# Editing a nanobody against Chlorobaculum tepidum single-stranded DNA-binding protein 2

The target was the SSB domain of single-stranded DNA-binding protein 2 from Chlorobaculum tepidum.

Target sequence: INSVIIAGNLTKDPVFRQTNSGGTPVVNFSIACNRRFRDSNHQWQEDVCYVGVVAWNKLAESCRDNLRKSSAVLVDGELQSRTWKAQDGTSRTVVEIKARRIQFLN

Starting nanobody, numbered sequentially: EVQLVESGGGVVQPGGSLRLSCAASGFGDGILNMYWYRQAAGIERELIASIGIGGITRYVDSVKGRFTISRDNSENTMYLQMNSLRAEDTGLYYCATYYVTDDGLRKVWGQGTLVTVSS

This is the structural model for those sequences.
């Protein structure tokens, strides 16, 4: 099972493009999901999860048309990993969400 | 290179006010989650206020109603308006944010600005 549901705010405007091979719509954006918690000393702390989101086809077009920097979303999807070689020759891996559904929040 | 610079600290009498500023540079054109922490002598830094990308502010109970976090229209400078200051507000005040690097998520701190509340 590979399923994730997360809500957060876009850090920047989404980046929309079409693939070279088939002209398939794709959109990429990152969201910040904040959490607040008490640590072991009973002090309030906050941290943040930054995660990339990719959406395809009609969903990508919907994101292009409806989302901007700071927009709030709920993303339902699955985790994907991507691996590439950095300029220093090391392999780098990033995990992002392939969106199945995105709910635009006001 | 990314940088946070605090300013506005000083000496003030109880009941007085100060406005702290935090200027962010080198982070690019995205909006940042930004945080104010304070550190009194002999204790760990404490989160006291935050302002999120969506504009939501949060405060710890000890400052709620007295302190207001905000940011300017450019979204590169954050402020902390501190009113009704008390002796226990004395400490070093830091701004912080999270920044994504090639090596992962990093917390970035300013150097701090000193607030002294004394008779």
């Amino acid at each position: 099972i590979n399923s994730v549901i997360i809500a957060g705010n876009l850090t920047k405007d989404p980046v929309f493009r079409q693939t070279n091979s088939g002209g398939t719509p794709v959109v990429n954006f990152s969201i910040a999901c904040n959490r607040r918690f008490r640590d072991s000393n009973h002090q309030w702390q906050e941290d943040v999860c930054y995660v990339g989101v990719v959406a395809w086809n009609k969903l990508a077009e919907s994101c292009r048309d409806n989302l901007r920097k700071s927009s709030a979303v709920l993303v339902d999807g699955e985790l994907q990993s991507r691996t590439w070689k950095a300029q220093d020759g090391t392999s780098r891996t990033v995990v992002e969400i392939k969106a199945r559904r995105i709910q635009f929040l006001n | 290179e990314v940088q946070l610079v605090e300013s506005g600290g000083g000496v003030v009498q109880p009941g007085g006010s100060l406005r702290l500023s935090c200027a962010a540079s080198g982070f690019g054109d995205g909006i940042l989650n930004m945080y104010w922490y304070r550190q009194a002598a002999g204790i760990e830094r404490e989160l006291i206020a935050s302002i999120g990308i969506g504009g939501i502010t949060r405060y710890v109970d000890s400052v709620k109603g007295r302190f207001t976090i905000s940011r300017d229209n450019s979204e590169n400078t954050m402020y902390l308006q501190m009113n009704s200051l008390r002796a226990e507000d004395t400490g070093l005040y830091y701004c912080a944010t999270y920044y994504v690097t090639d090596d992962g998520l990093r917390k970035v701190w300013g150097q701090g600005t000193l607030v002294t509340v004394s008779s």

Nothing was measured in the lab; all structures and effects on binding were computed.

## Trial 1: S50N

S50N, in CDR2, was predicted to be harmless, and the starting design remained the incumbent. Serine and asparagine both hydrogen-bonded to target E46, suggesting that either small polar side chain could serve this carboxylate.

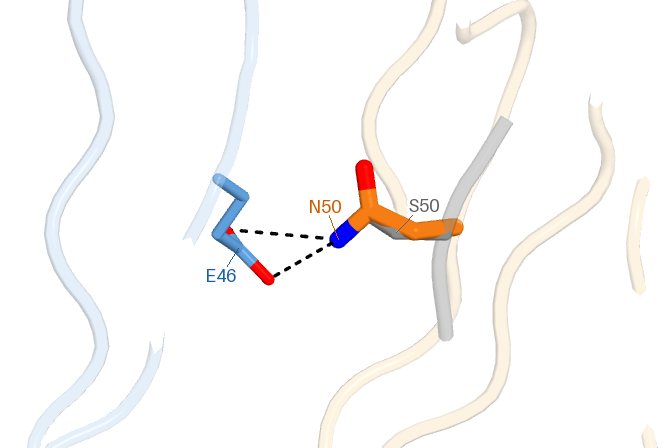
S50N beside target E46, with the old side chain gray, the new one orange and the target blue. Throughout, dashed lines are the polar contacts of just the one model drawn; the discussion ignores those that don't recur across predictions.

## Trial 2: Y98G

With Y98G in CDR3, the nanobody was predicted to bind worse, and the edit was dropped. Tyrosine had hydrogen-bonded to the backbone of target E46 and rested against target D47 and V48. The glycine variant could not be placed reliably, perhaps because removing the side chain cost both contact and loop rigidity.

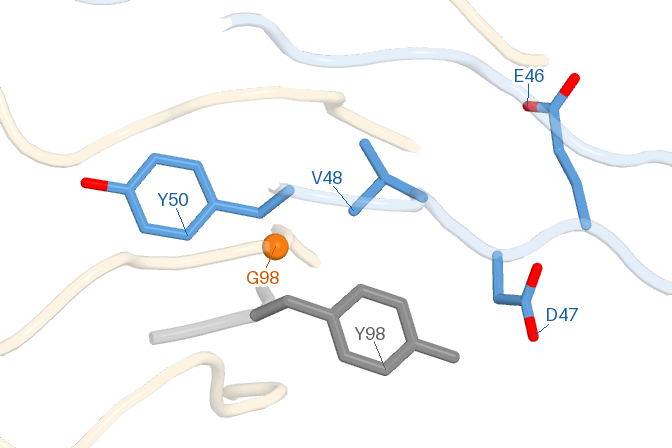
Y98G with target E46, D47, V48 and Y50.

## Trial 3: L105I

The CDR3 edit L105I left the modelled interaction about as strong and was not kept. Leucine lay against target Y50, and isoleucine also reached target V48. Either aliphatic shape seemed to suit this hydrophobic patch.

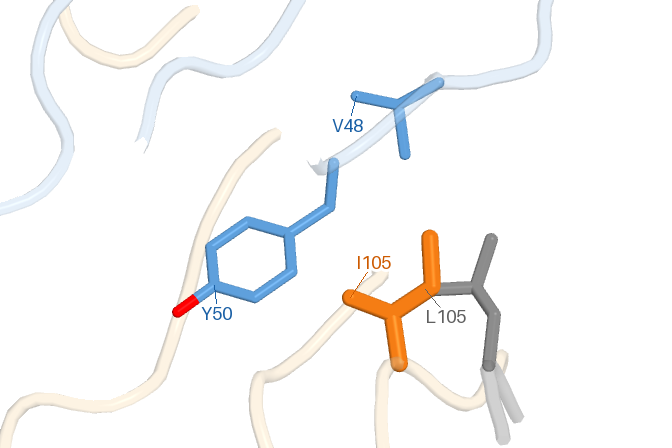
L105I with target V48 and Y50.

## Trial 4: N33T

N33T, in CDR1, was predicted to bind about equally well, so the incumbent stayed. Threonine preserved the hydrogen bond to target N34, its hydroxyl apparently standing in for the amide. Binder D29 lost its salt bridge to target K12 without an evident net cost.

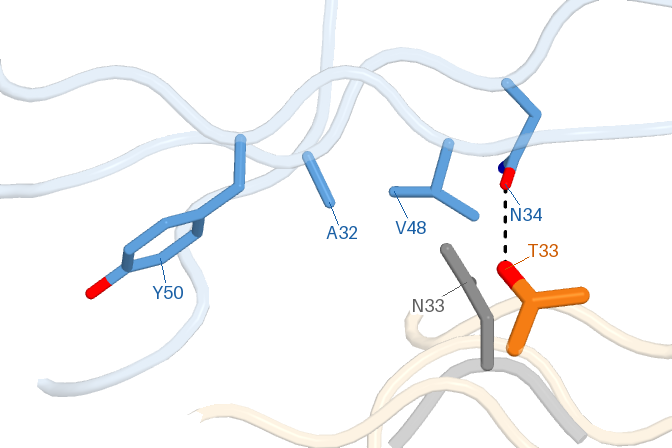
N33T with target A32, N34, V48 and Y50.

## Trial 5: V100I

The modelled interaction probably got weaker with V100I in CDR3, which was set aside. Both residues leaned on target Y50, but binder D29 parted from target K12 and binder I53 from target N9. Those losses had also accompanied N33T, so the contacts offered no clear explanation.

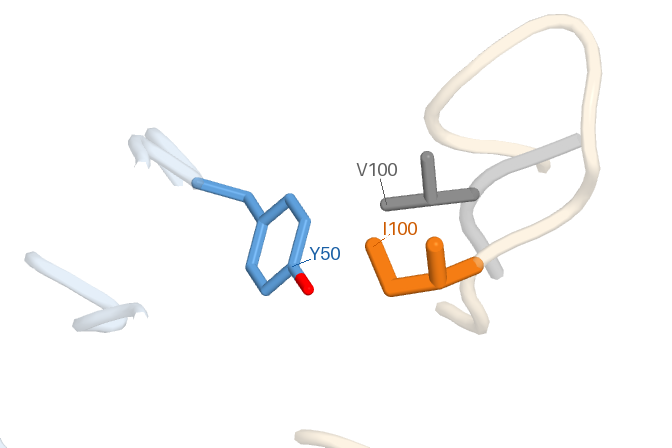
V100I with target Y50.

## Trial 6: Y98N

Y98N was predicted to be harmless, and the incumbent was unchanged. Asparagine still touched target V48 but gave up the contact with target D47 and the hydrogen bond to the backbone of target E46. Set beside the glycine result, this suggested that a side chain reaching target V48 mattered more than that bond.

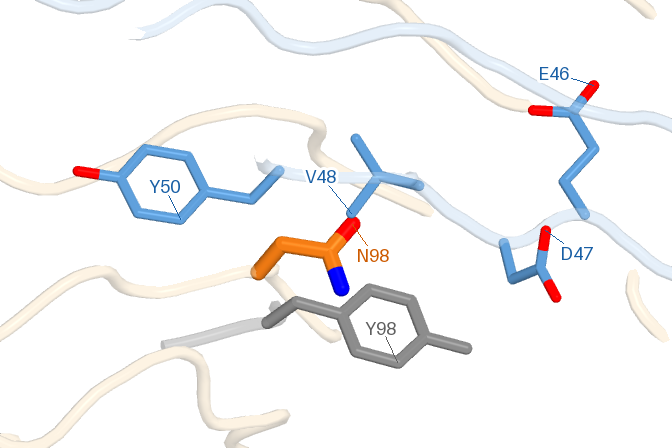
Y98N with target E46, D47, V48 and Y50.

## Trial 7: D103Y

The design with D103Y in CDR3 was expected to be a weaker binder and was discarded. Aspartate had formed a salt bridge with target R92, whereas tyrosine only grazed target D88 and R92. The lost charge pair may have contributed, but other contacts shifted too, with binder L105 leaving target Y50.

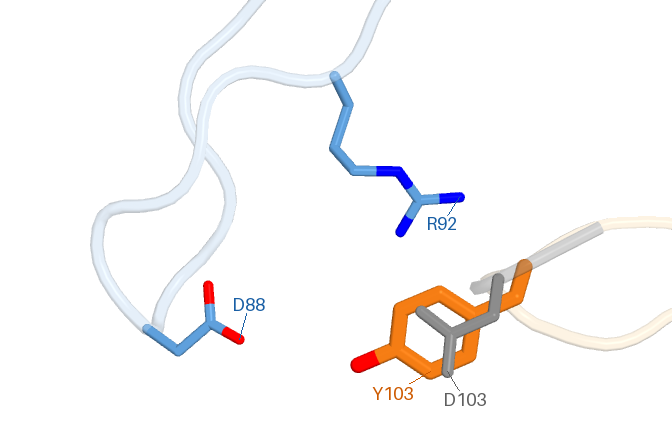
D103Y with target D88 and R92.

## Trial 8: Y98H

Y98H was predicted to bind better and became the incumbent. Of tyrosine's contacts, histidine retained only the one with target V48. Elsewhere, binder L32 met target Y50 as binder L105 left it, and binder E44 hydrogen-bonded to target N41. A compact polar ring may have fitted best beside the target's acidic E46 and D47, although the direct contacts did not distinguish histidine from asparagine.

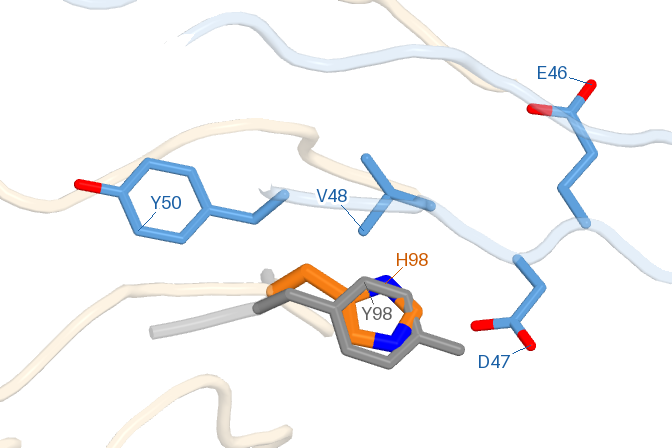
Y98H with target E46, D47, V48 and Y50.

## Trial 9: I56T

I56T, in CDR2, made no appreciable difference to predicted binding and was not carried forward. Neither side chain touched the target consistently, which probably explained why a polar replacement was tolerated.

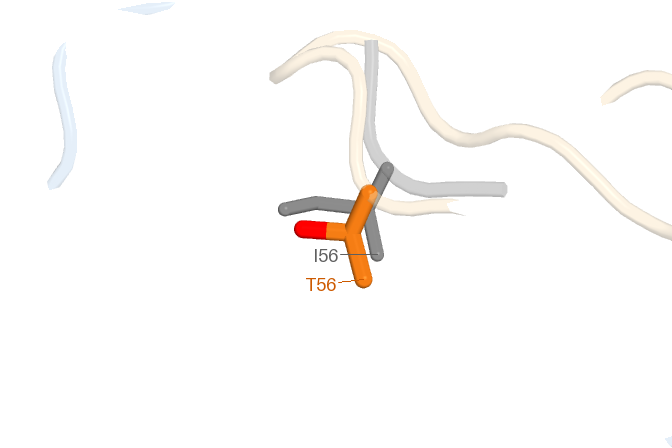
I56T, with no target residue near enough to draw.

## Trial 10: D103Y

Repeated on the incumbent carrying Y98H, D103Y was predicted to be harmless, though it was not adopted. This time tyrosine settled against target R92 in place of the salt bridge. The backbone of binder D102 also hydrogen-bonded to that arginine, and binder V60 met target W44. These contacts may have compensated, suggesting that the salt bridge's value depended on the rest of the loop.

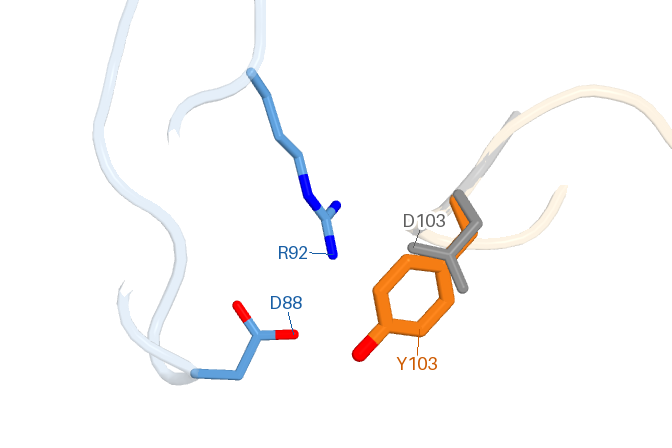
D103Y beside target D88 and R92.

## Trial 11: I53N

The modelled interaction got far weaker with I53N in CDR2, and the edit was rejected. Isoleucine had nestled against target T11 and S70, while the asparagine variant had no dependable binding geometry. Although those target residues are polar, their carbon atoms offer a packing surface, which apparently called for a hydrophobic partner.

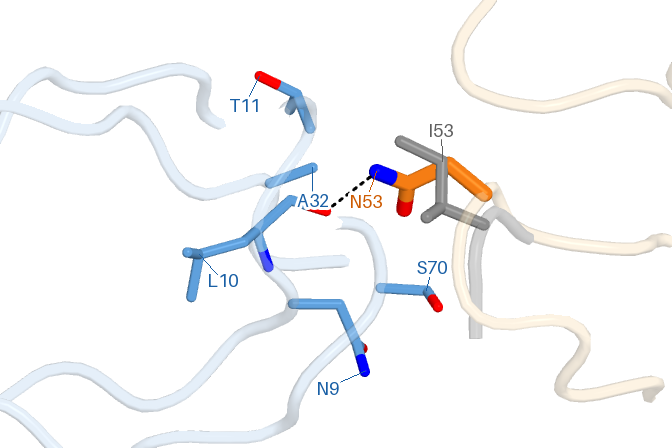
I53N with target N9, L10, T11, A32 and S70.

## Trial 12: D102E

With D102E in CDR3, the design was expected to bind much as before, and the incumbent stood. Both acids merely brushed target R92, so the extra methylene brought no salt bridge.

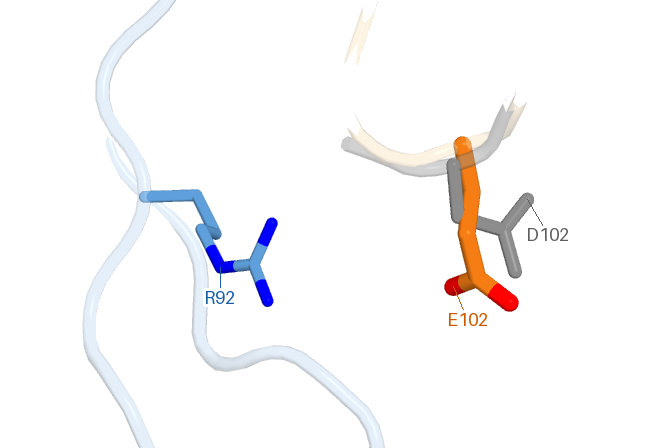
D102E with target R92.

## Trial 13: R106E

R106E, also in CDR3, was predicted to be harmful and was dropped. Neither residue made a lasting target contact, leaving no direct explanation. Binder E44 lost its hydrogen bond to target N41, and the charge reversal may have altered the loop's shape or its longer-range electrostatics.

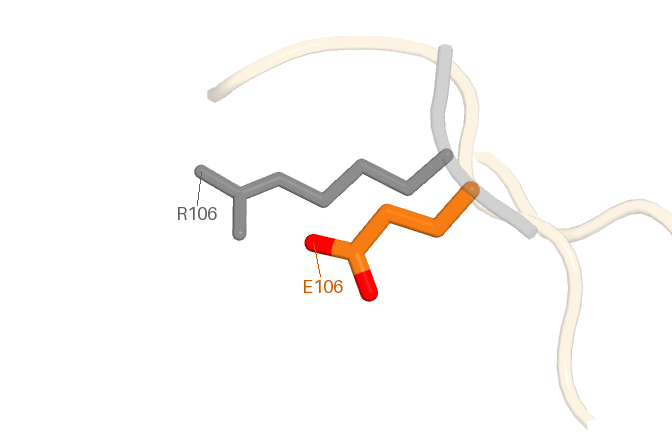
R106E, with no target residue within drawing range.

## Trial 14: I53M

I53M left predicted binding about level, so isoleucine stayed. Methionine kept the contacts with target T11 and S70 and extended to target N9 and K69. Its contrast with asparagine supported a need for hydrophobic character here, though the longer reach brought no net gain.

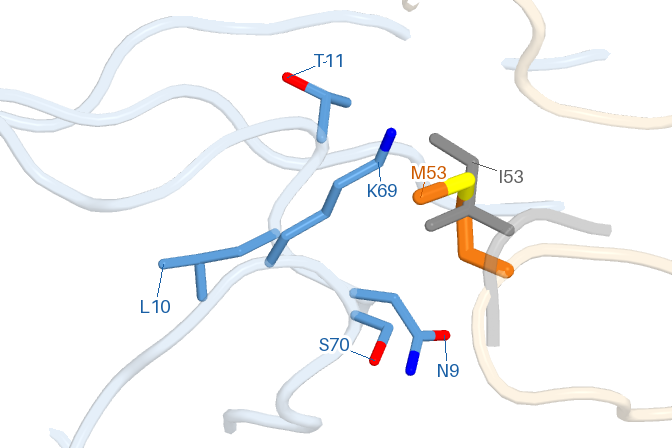
I53M with target N9, L10, T11, K69 and S70.

## Trial 15: G52L

The modelled interaction got stronger with G52L in CDR2, which joined Y98H in the incumbent. Glycine had no stable target contact, whereas leucine pressed against target N34, plausibly filling unused space. Binder Y35 and S50 also gained packing against target E46, and an unfavorable approach between the positive charges of binder R58 and target R36 disappeared.

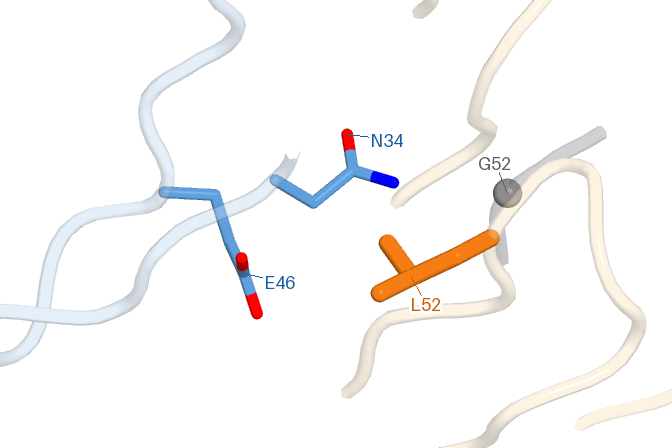
G52L with target N34 and E46.

## Trial 16: L32I

L32I, in CDR1, was expected to give a slightly stronger binder and was added to the incumbent. Both isomers lay against target T11, and no other contact changed. Isoleucine branches closer to the backbone and may have fitted more snugly, but the contacts did not reveal the cause.

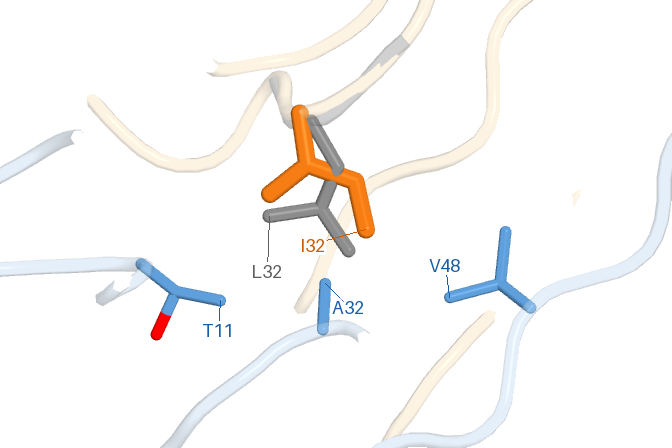
L32I with target T11, A32 and V48.

## Trial 17: Y59W

The CDR2 edit Y59W was predicted to be harmless but was not retained. Both residues hydrogen-bonded to target R36 through their own backbone, which probably made the choice of ring unimportant.

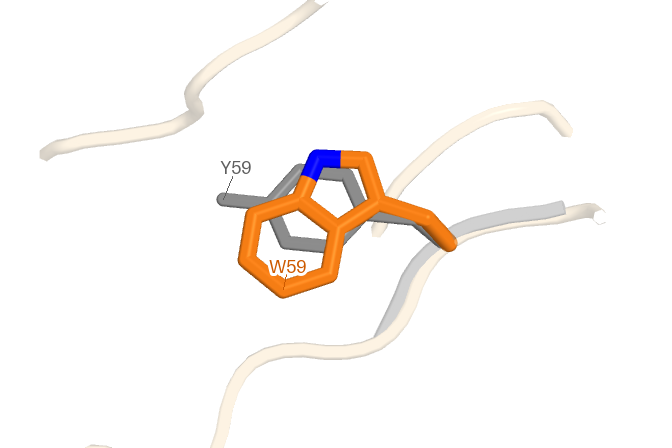
Y59W, shown without target residues.

## Trial 18: L105Y

With L105Y, the nanobody was predicted to bind worse, and the incumbent remained. Tyrosine kept leucine's contacts with target V48 and Y50 and added a hydrogen bond to the backbone of target V48, so its own contacts did not explain the decline. The larger ring may have shifted the binder, consistent with binder R58 no longer resting on target R36.

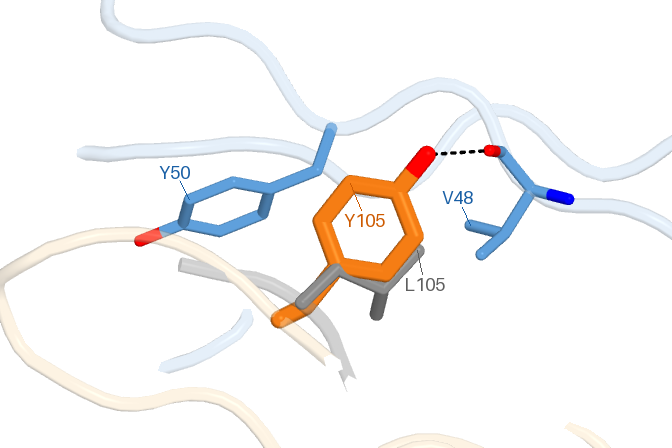
L105Y with target V48 and Y50.

## The final design: L32I+G52L+Y98H

The best design carried L32I+G52L+Y98H and was predicted to bind far better than the start, with moderate confidence in its modelled interface.

Final sequence: EVQLVESGGGVVQPGGSLRLSCAASGFGDGIINMYWYRQAAGIERELIASILIGGITRYVDSVKGRFTISRDNSENTMYLQMNSLRAEDTGLYYCATHYVTDDGLRKVWGQGTLVTVSS

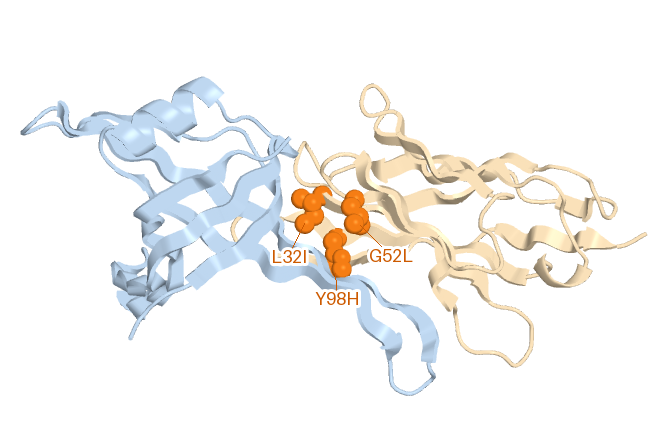
The whole final complex, with the target pale blue, the binder pale orange and the side chains of L32I+G52L+Y98H as orange spheres.

## What this target wants from a binder

The predictions favored aliphatic side chains against the target's strands, even where those were polar: binder I32 on target T11, binder L52 on target N34, and binder I53 on target N9, T11 and S70. The patch at target V48 and Y50 was best served by binder H98, V100 and L105. Methionine was tolerated at binder position 53, as was isoleucine at 105.

Small hydrogen-bonding residues suited binder positions 33 and 50, facing target N34 and E46 respectively. Target E46 also drew packing from binder Y35 and L47 and a salt bridge from binder R58, while binder D29 paired with target K12. Those four binder positions were never edited, so their preferences remained untested. Binder position 59 bonded through its backbone and accepted either tyrosine or tryptophan.

In the binder, the predictions argued most strongly against asparagine at 53, and also against glycine at 98, tyrosine at 105, glutamate at 106 and probably isoleucine at 100. Tyrosine at 103 was predicted to be harmful or harmless depending on the background. Overall, side-chain fit appeared to be a better guide to predicted binding than added hydrogen bonds.